Q: What surface of the target does the binder cover?

A: A largely helical patch on a DUF4442 domain-containing protein from Lunatimonas, mixing hydrophobic side chains with lysines and arginines. The binder is a nanobody. All structures and outcomes here come from computational prediction, and real binding may differ.

Q: The target sequence, possibly a single domain, is: MTTKSKLMNPIQEKFARNMMNPLKFRWFLLTKLPSVLFWGVKVNRLDQSYCELSLPYRWSTKNPFRSIYFAALSGTAELASGILCMLHLTGTGSFSMLVTGFEANFYKKATGTTRFICKDGDKLRAMLNTLKEPGQTATFIMEVVGLNAEGNSIGAFKLTWSFKKKG

The starting nanobody is: QVQLQESGGGLVQAGGSLRLSCAASGTTSSIAGMGWYRQAPGKERELVAGITSRGFTLYADSVKSRFTISRDNAKNTVYLQMNSLKPEDTAVYYCAAVGRDKFAPPYWGQGTQVTVSS

The two are predicted to dock like this:
Amino acid sequence: MTTKSKLMNPIQEKFARNMMNPLKFRWFLLTKLPSVLFWGVKVNRLDQSYCELSLPYRWSTKNPFRSIYFAALSGTAELASGILCMLHLTGTGSFSMLVTGFEANFYKKATGTTRFICKDGDKLRAMLNTLKEPGQTATFIMEVVGLNAEGNSIGAFKLTWSFKKKG
Amino acid sequence: QVQLQESGGGLVQAGGSLRLSCAASGTTSSIAGMGWYRQAPGKERELVAGITSRGFTLYADSVKSRFTISRDNAKNTVYLQMNSLKPEDTAVYYCAAVGRDKFAPPYWGQGTQVTVSS
């Protein structure tokens, strides 16, 4: 049933281990995405198919209405999809990626630690495999759900990623 | 390309100090951060300390208050001051440089041995 690490090559396995290591993830954020570091985002689980991040309610993420600021929610959702993209592209040198669209619907206030889950890793891999010739491009919509501690959806996010096969 | 040269390792008694140096050369303007990793026999390589090009630092919990990472921008050199050394700090210490390109792997030095005897 679970096919996570067995479907990843060694470079991808190392990337996933590094992102799930708290110190190495904080180092990645400090060097690449320092704003997200200040929000306190953590990686709970990452494999070929699945990425789950957590975002706490704290001084750096709060808004004036005692809930999490929408930009922190949105950026964390984007990162959940983006980490899956980076996992599938690590070590390839063959692609570029860029977020080109963002859609969010917010259903409930996020008043505590919120989880962000993207499950589109296998579909992403399948789509990337169709890009065979340099210069080919494609867009791919990745869906992220935000869940509160009770498991209820606080929001749903669609991230449009654009990919270009380079070599 | 970035080349890294470590120095400063050696044998020291527990409670002693060592200062490691890592000089970077090549396309150093592409470096977003530099750090020290260590690897003891039979263990995975672990991040010990890191410093960004703008001077922000972080440390592994096991070395906080005992180790200090610093940089000399003019020399493109990063230092790791290791105080109050313990036998469990014994490892090969590697300097690494992380570029701004999110897909490029880190650059690694050759490693320098640190051995802490009781």

With residues numbered sequentially along each chain, what touches what?

A: The nanobody's CDR2 and framework Leu47 cover target Leu23, Arg26, Trp27 and Leu30, while its Glu44 pairs with target Arg17. CDR3 hydrogen-bonds through its backbone to target Lys32 and rests on Met86, Leu89 and Met97.

Q: What does the nanobody mutant A32L/F56R do?

A: It outperforms the start in silico and becomes the running best. In CDR1, Ala32 only grazes target Thr31, whereas the longer leucine packs against target Lys32. In CDR2, Arg56 keeps the phenylalanine's contact with target Leu30. The added packing may explain the gain, but neither mutation is tested alone.

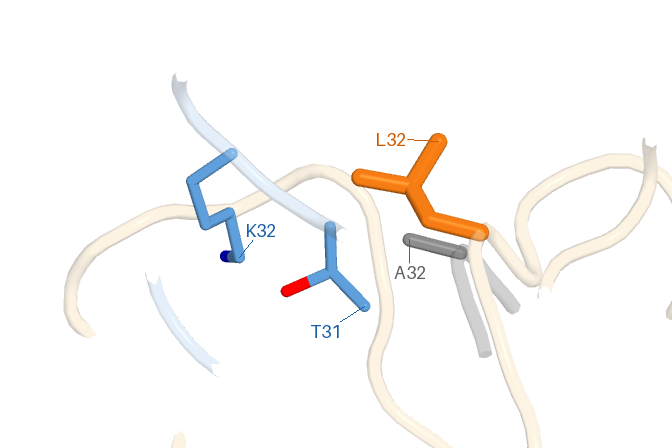
A32L beside target Thr31 and Lys32, with the old side chain gray, the new one orange and target residues blue. Only one of the repeated predictions is pictured each time, with dashes for its possible hydrogen bonds; some don't hold up in repeat predictions, and the text doesn't count them.

Q: And R56Y/L58T on that running best?

A: A large predicted loss, with no reliable placement on the target. Before mutation, both residues touch target Leu30, and Leu58 also covers Leu23 and Arg26. A short, polar threonine probably covers that patch poorly.

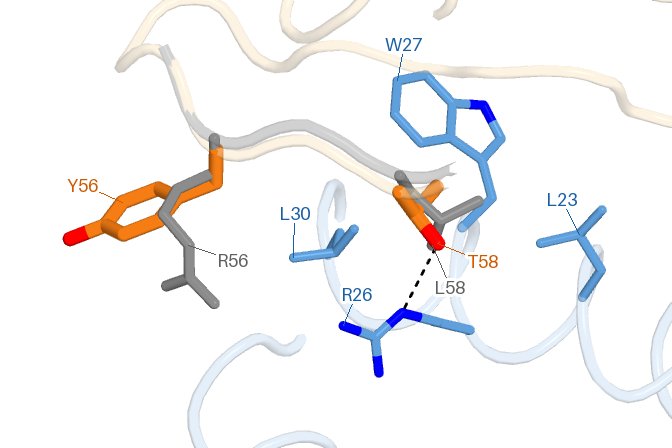
R56Y/L58T near target Leu23, Arg26, Trp27 and Leu30.

Q: What about T52Y/L58F?

A: Predicted binding is much weaker, and the pose is uncertain. Thr52 and Leu58 both lie against target Leu30, where two aromatic rings may be too bulky.

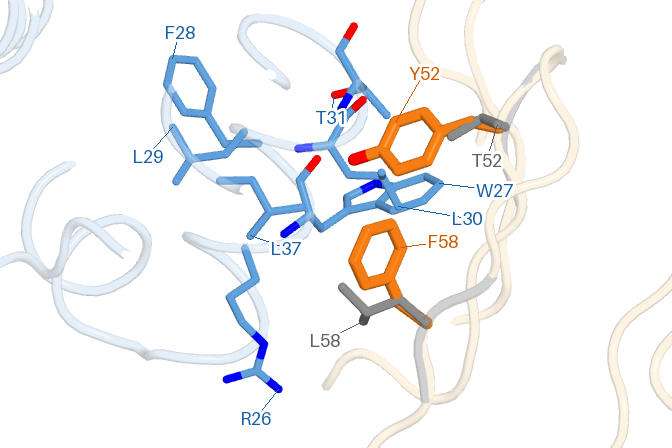
T52Y/L58F, overlaid on the earlier pose, near target Arg26, Trp27, Leu30 and Thr31.

Q: How does G33Y/F103M fare?

A: It is far inferior by the score, without a dependable complex. Gly33 in CDR1 skims target Trp27, perhaps leaving no room for tyrosine. Methionine also replaces the CDR3 ring lying on target Met86, Leu89 and Met97, so either mutation could be responsible.

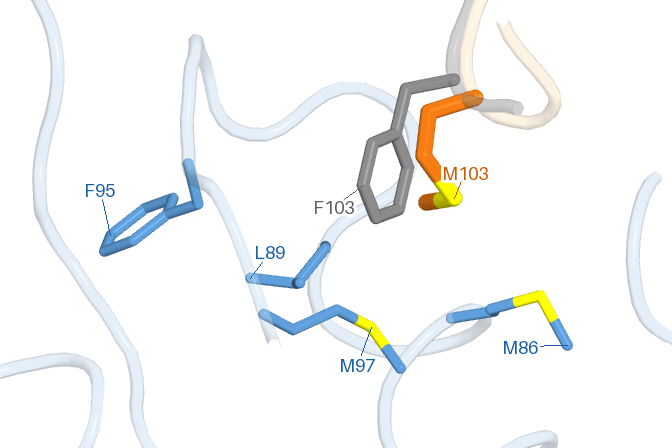
F103M, overlaid on the earlier pose, near target Met86, Leu89, Phe95 and Met97.

Q: What happens with T52L/Y59R?

A: This mutant underperforms badly in silico and finds no convincing pose. Leucine enlarges the residue against target Leu30, while arginine puts a charge where Tyr59 brushes target Leu23. Crowding at position 52 is one possible cause.

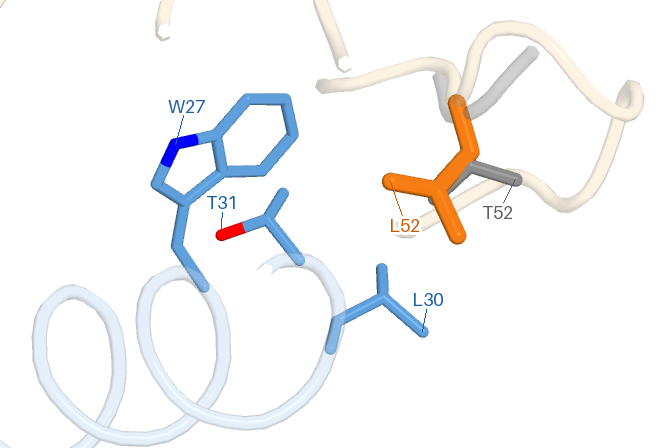
T52L near target Trp27, Leu30 and Thr31.

Q: And Y59F/K102D?

A: The predicted loss is large, and the docking is unreliable. Position 59, at the edge of the interface, loses only a hydroxyl. Lys102 packs on target Met97, and a short, charged aspartate probably suits that greasy neighbor poorly.

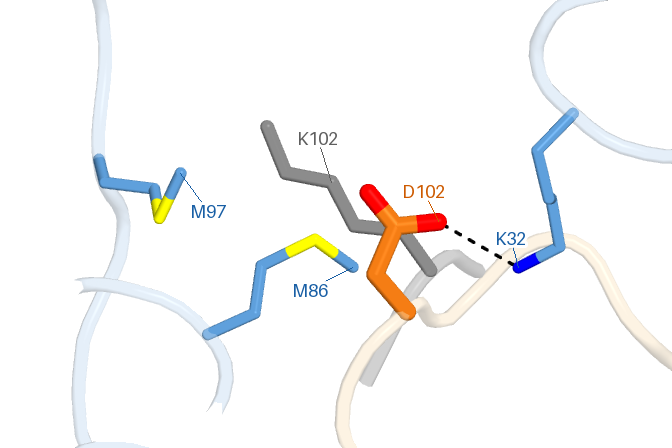
K102D near target Lys32, Met86 and Met97.

Q: What does G50Y/V98Q give?

A: Much weaker predicted binding, with no settled arrangement. Gly50 in CDR2 lightly touches target Trp27, as does Val98 in CDR3, which also borders Thr31 and Lys32. Both replacements are larger and may push the surfaces apart.

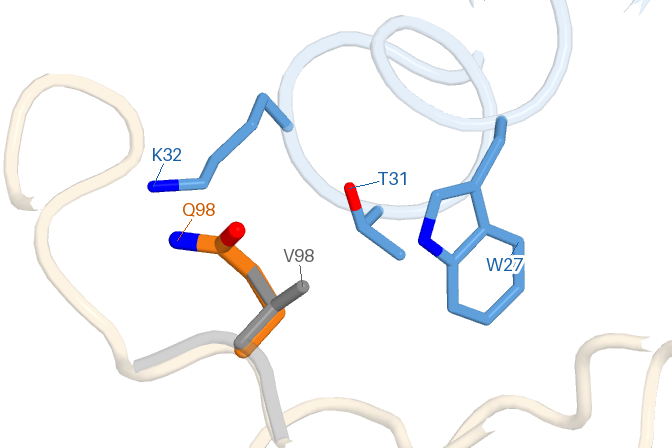
V98Q, overlaid on the earlier pose, near target Trp27, Thr31 and Lys32.

Q: How about G50Q/D101S?

A: By the score it is far inferior, and its placement is doubtful. Glutamine adds bulk beside target Trp27, while serine removes a negative charge that just reaches target Lys32. Either could matter.

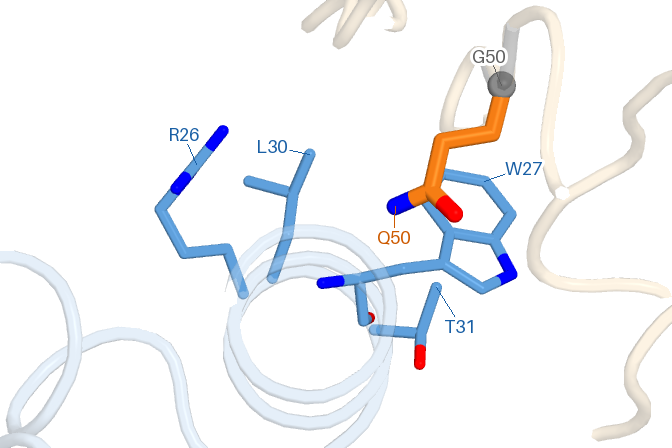
G50Q, overlaid on the earlier pose, near target Arg26, Trp27, Leu30 and Thr31.

Q: What comes of M34I/K102I?

A: A large predicted gain makes this the running best. Ile34 in CDR1 grazes target Trp27, as methionine does. Position 102 trades its contact with target Met97 for packing on Lys32 and Met86. Isoleucine plausibly suits both the methionine and the lysine's hydrocarbon stem, and it removes a like charge near that lysine. Still, M34I may contribute.

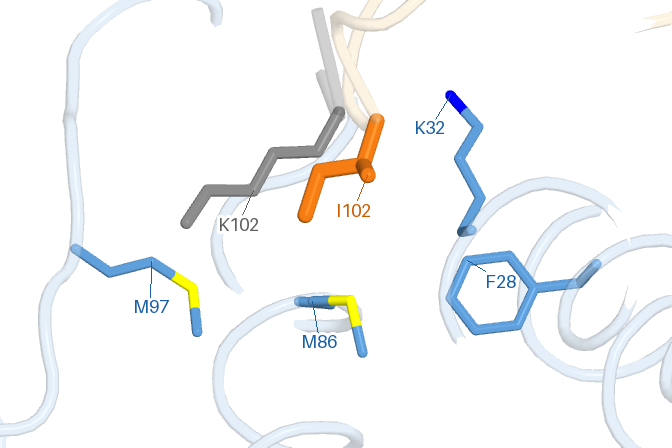
K102I near target Phe28, Lys32, Met86 and Met97.

Q: What does G50F/R56A do from there?

A: It underperforms severely in silico, leaving no trustworthy pose. Phenylalanine may collide with target Trp27, and alanine shortens the side chain that lies on target Leu30.

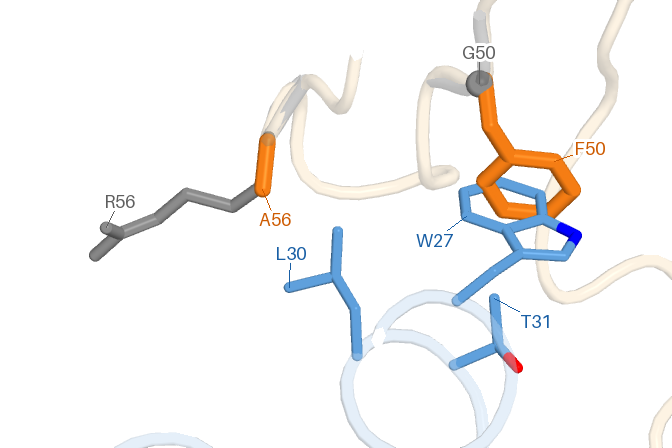
G50F/R56A, overlaid on the earlier pose, near target Trp27, Leu30 and Thr31.

Q: And L58I/Y59F?

A: Predicted binding is far weaker, with the complex poorly defined. In the running best, Leu58 spans target Leu23, Arg26, Trp27 and Leu30, and Tyr59 brushes Leu23. These contacts do not explain such a drop from conservative mutations.

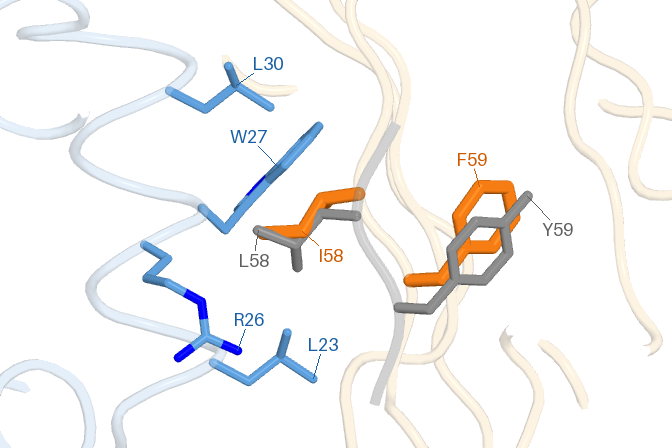
L58I/Y59F near target Leu23, Arg26, Trp27 and Leu30.

Q: How does V98A/F103H compare?

A: It is inferior by the score. Ala98 gives up valine's light contacts with target Trp27, Thr31 and Lys32. His103 retains target Leu89 and Met97 but loses Met86 and Thr90, suggesting that a polar ring serves this mostly hydrophobic site less well.

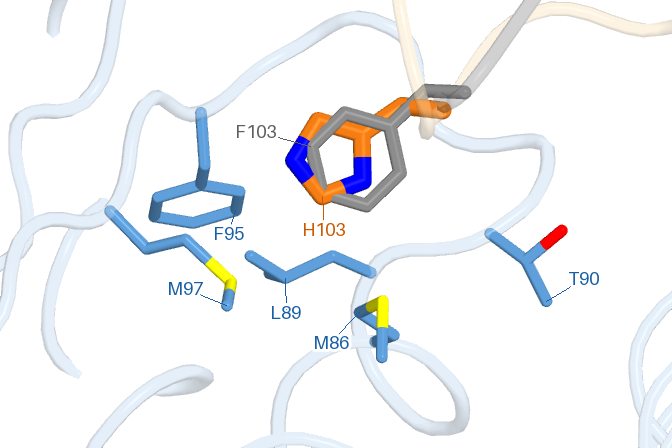
F103H near target Met86, Leu89, Thr90, Phe95 and Met97.

Q: What about V98T/F103L?

A: This mutant outperforms the running best in silico and replaces it. Threonine is about valine's size but carries a hydroxyl; it packs on target Thr31 and Lys32 and hydrogen-bonds to the latter. Leu103 keeps target Met86, Leu89 and Met97, exchanging Thr90 for Phe95. The nanobody's Ile102 also picks up Met97. Both mutations could be helping.

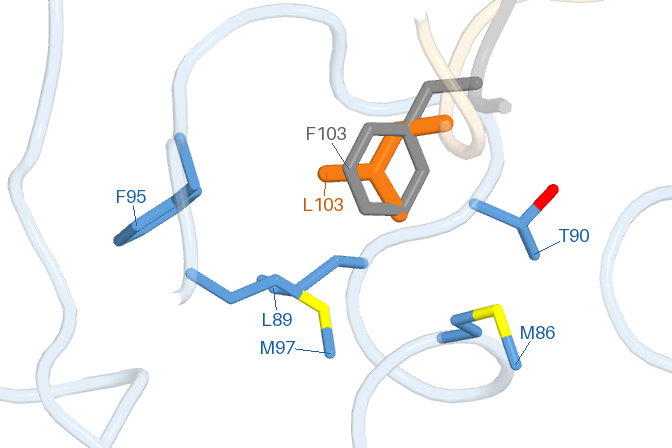
F103L near target Met86, Leu89, Thr90, Phe95 and Met97.

Q: What is the result of G50V/G99D?

A: A heavy predicted loss, with no credible pose. Valine adds bulk near target Trp27. Gly99 hydrogen-bonds through its backbone to target Lys32, and aspartate, despite its complementary charge, may disturb that loop shape.

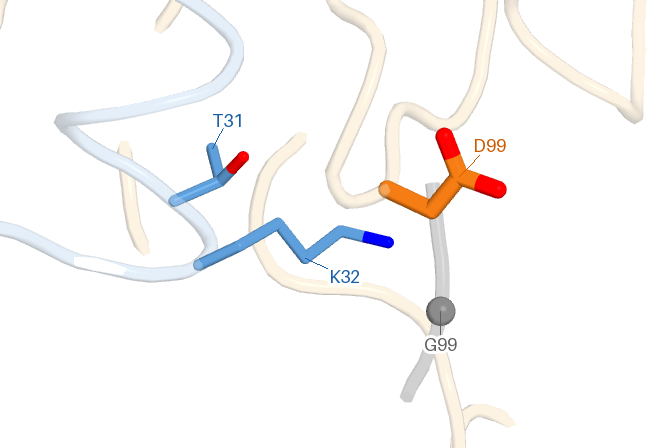
G99D, overlaid on the earlier pose, near target Thr31 and Lys32.

Q: And R56I/R100Y?

A: Predicted binding is essentially unchanged, so the running best stays. Ile56 packs on target Leu30 as arginine does, and Tyr100 in CDR3 remains just as marginal beside target Lys32. The nanobody's Leu32 loses its packing on that lysine, with no evident net cost.

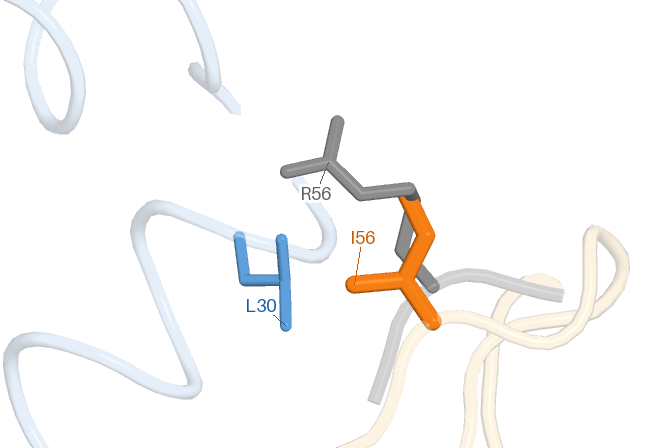
R56I beside target Leu30.

Q: What does L58I/Y59F do now that Thr98 and Leu103 are present?

A: It ties by the score and is not kept. Ile58 holds target Leu23 and Arg26 while swapping Leu30 for Trp27, and Phe59 still skims Leu23. The contrast with the earlier result suggests that the altered CDR3 buffers these mutations, or that the prediction is variable here.

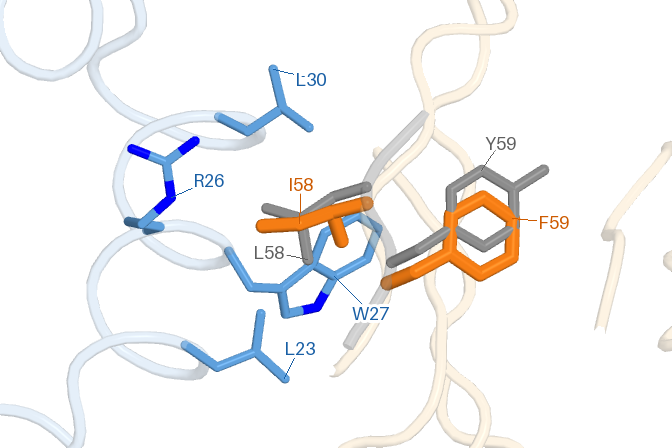
L58I/Y59F beside target Leu23, Arg26, Trp27 and Leu30.

Q: How does G33Q/L103Y turn out?

A: It is greatly inferior by the score, with no firm placement. Glutamine may crowd target Trp27 and Thr31, which Gly33 just touches. Tyrosine adds bulk and a hydroxyl where Leu103 meets target Met86, Leu89, Phe95 and Met97.

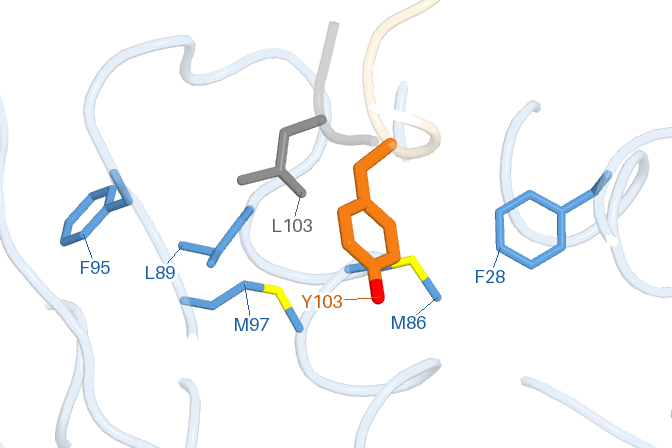
L103Y, overlaid on the earlier pose, near target Phe28, Met86, Leu89, Phe95 and Met97.

Q: And I51T/L58Y?

A: Predicted binding is much weaker, and the pose is unresolved. Ile51 hardly reaches target Trp27, so threonine might act through the CDR2 loop's shape. Tyrosine may be too large for Leu58's place against target Leu23, Arg26 and Leu30.

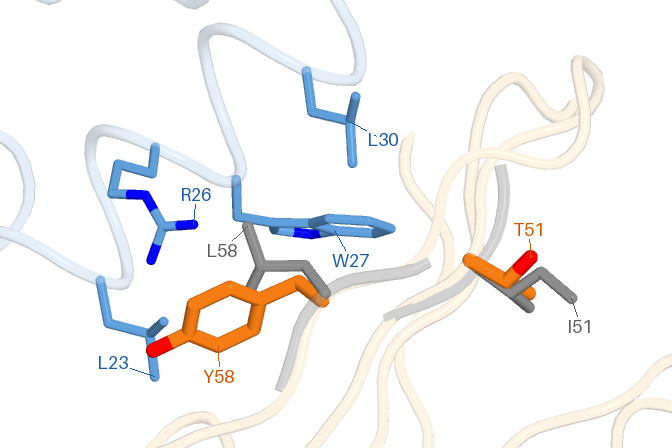
I51T/L58Y, overlaid on the earlier pose, near target Leu23, Arg26, Trp27 and Leu30.

Q: Which design is best overall?

A: The one carrying A32L/M34I/F56R/V98T/K102I/F103L, which far outperforms the start in silico and has a confidently modelled interface.

Its sequence is: QVQLQESGGGLVQAGGSLRLSCAASGTTSSILGIGWYRQAPGKERELVAGITSRGRTLYADSVKSRFTISRDNAKNTVYLQMNSLKPEDTAVYYCAATGRDILAPPYWGQGTQVTVSS

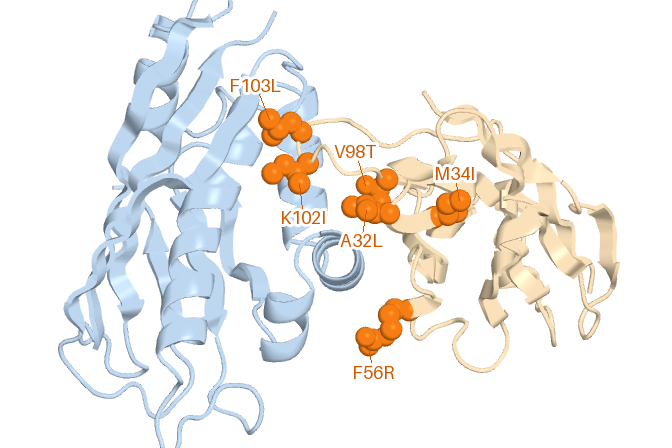
The final complex, with the target pale blue, the nanobody pale orange and side chains that differ from the start as orange spheres.

Q: What does this target want from a binder?

A: The predictions favor aliphatic side chains at nanobody positions 102 and 103, against the target's Met86, Leu89, Phe95 and Met97 cluster. Around target Lys32, they favor a small hydrogen-bonding threonine at 98, glycine at 99 and leucine at 32. Over the target stretch from Leu23 to Leu30, they favor Leu47, a compact Thr52 and Leu58, with arginine or isoleucine at 56.

Because the mutations come in pairs, the warnings are inferences. The predictions disfavor replacing the nanobody's Gly33 or Gly50 beside target Trp27, enlarging position 52, and placing an aromatic ring or threonine at 58, aspartate at 99 or 102, or a polar ring at 103.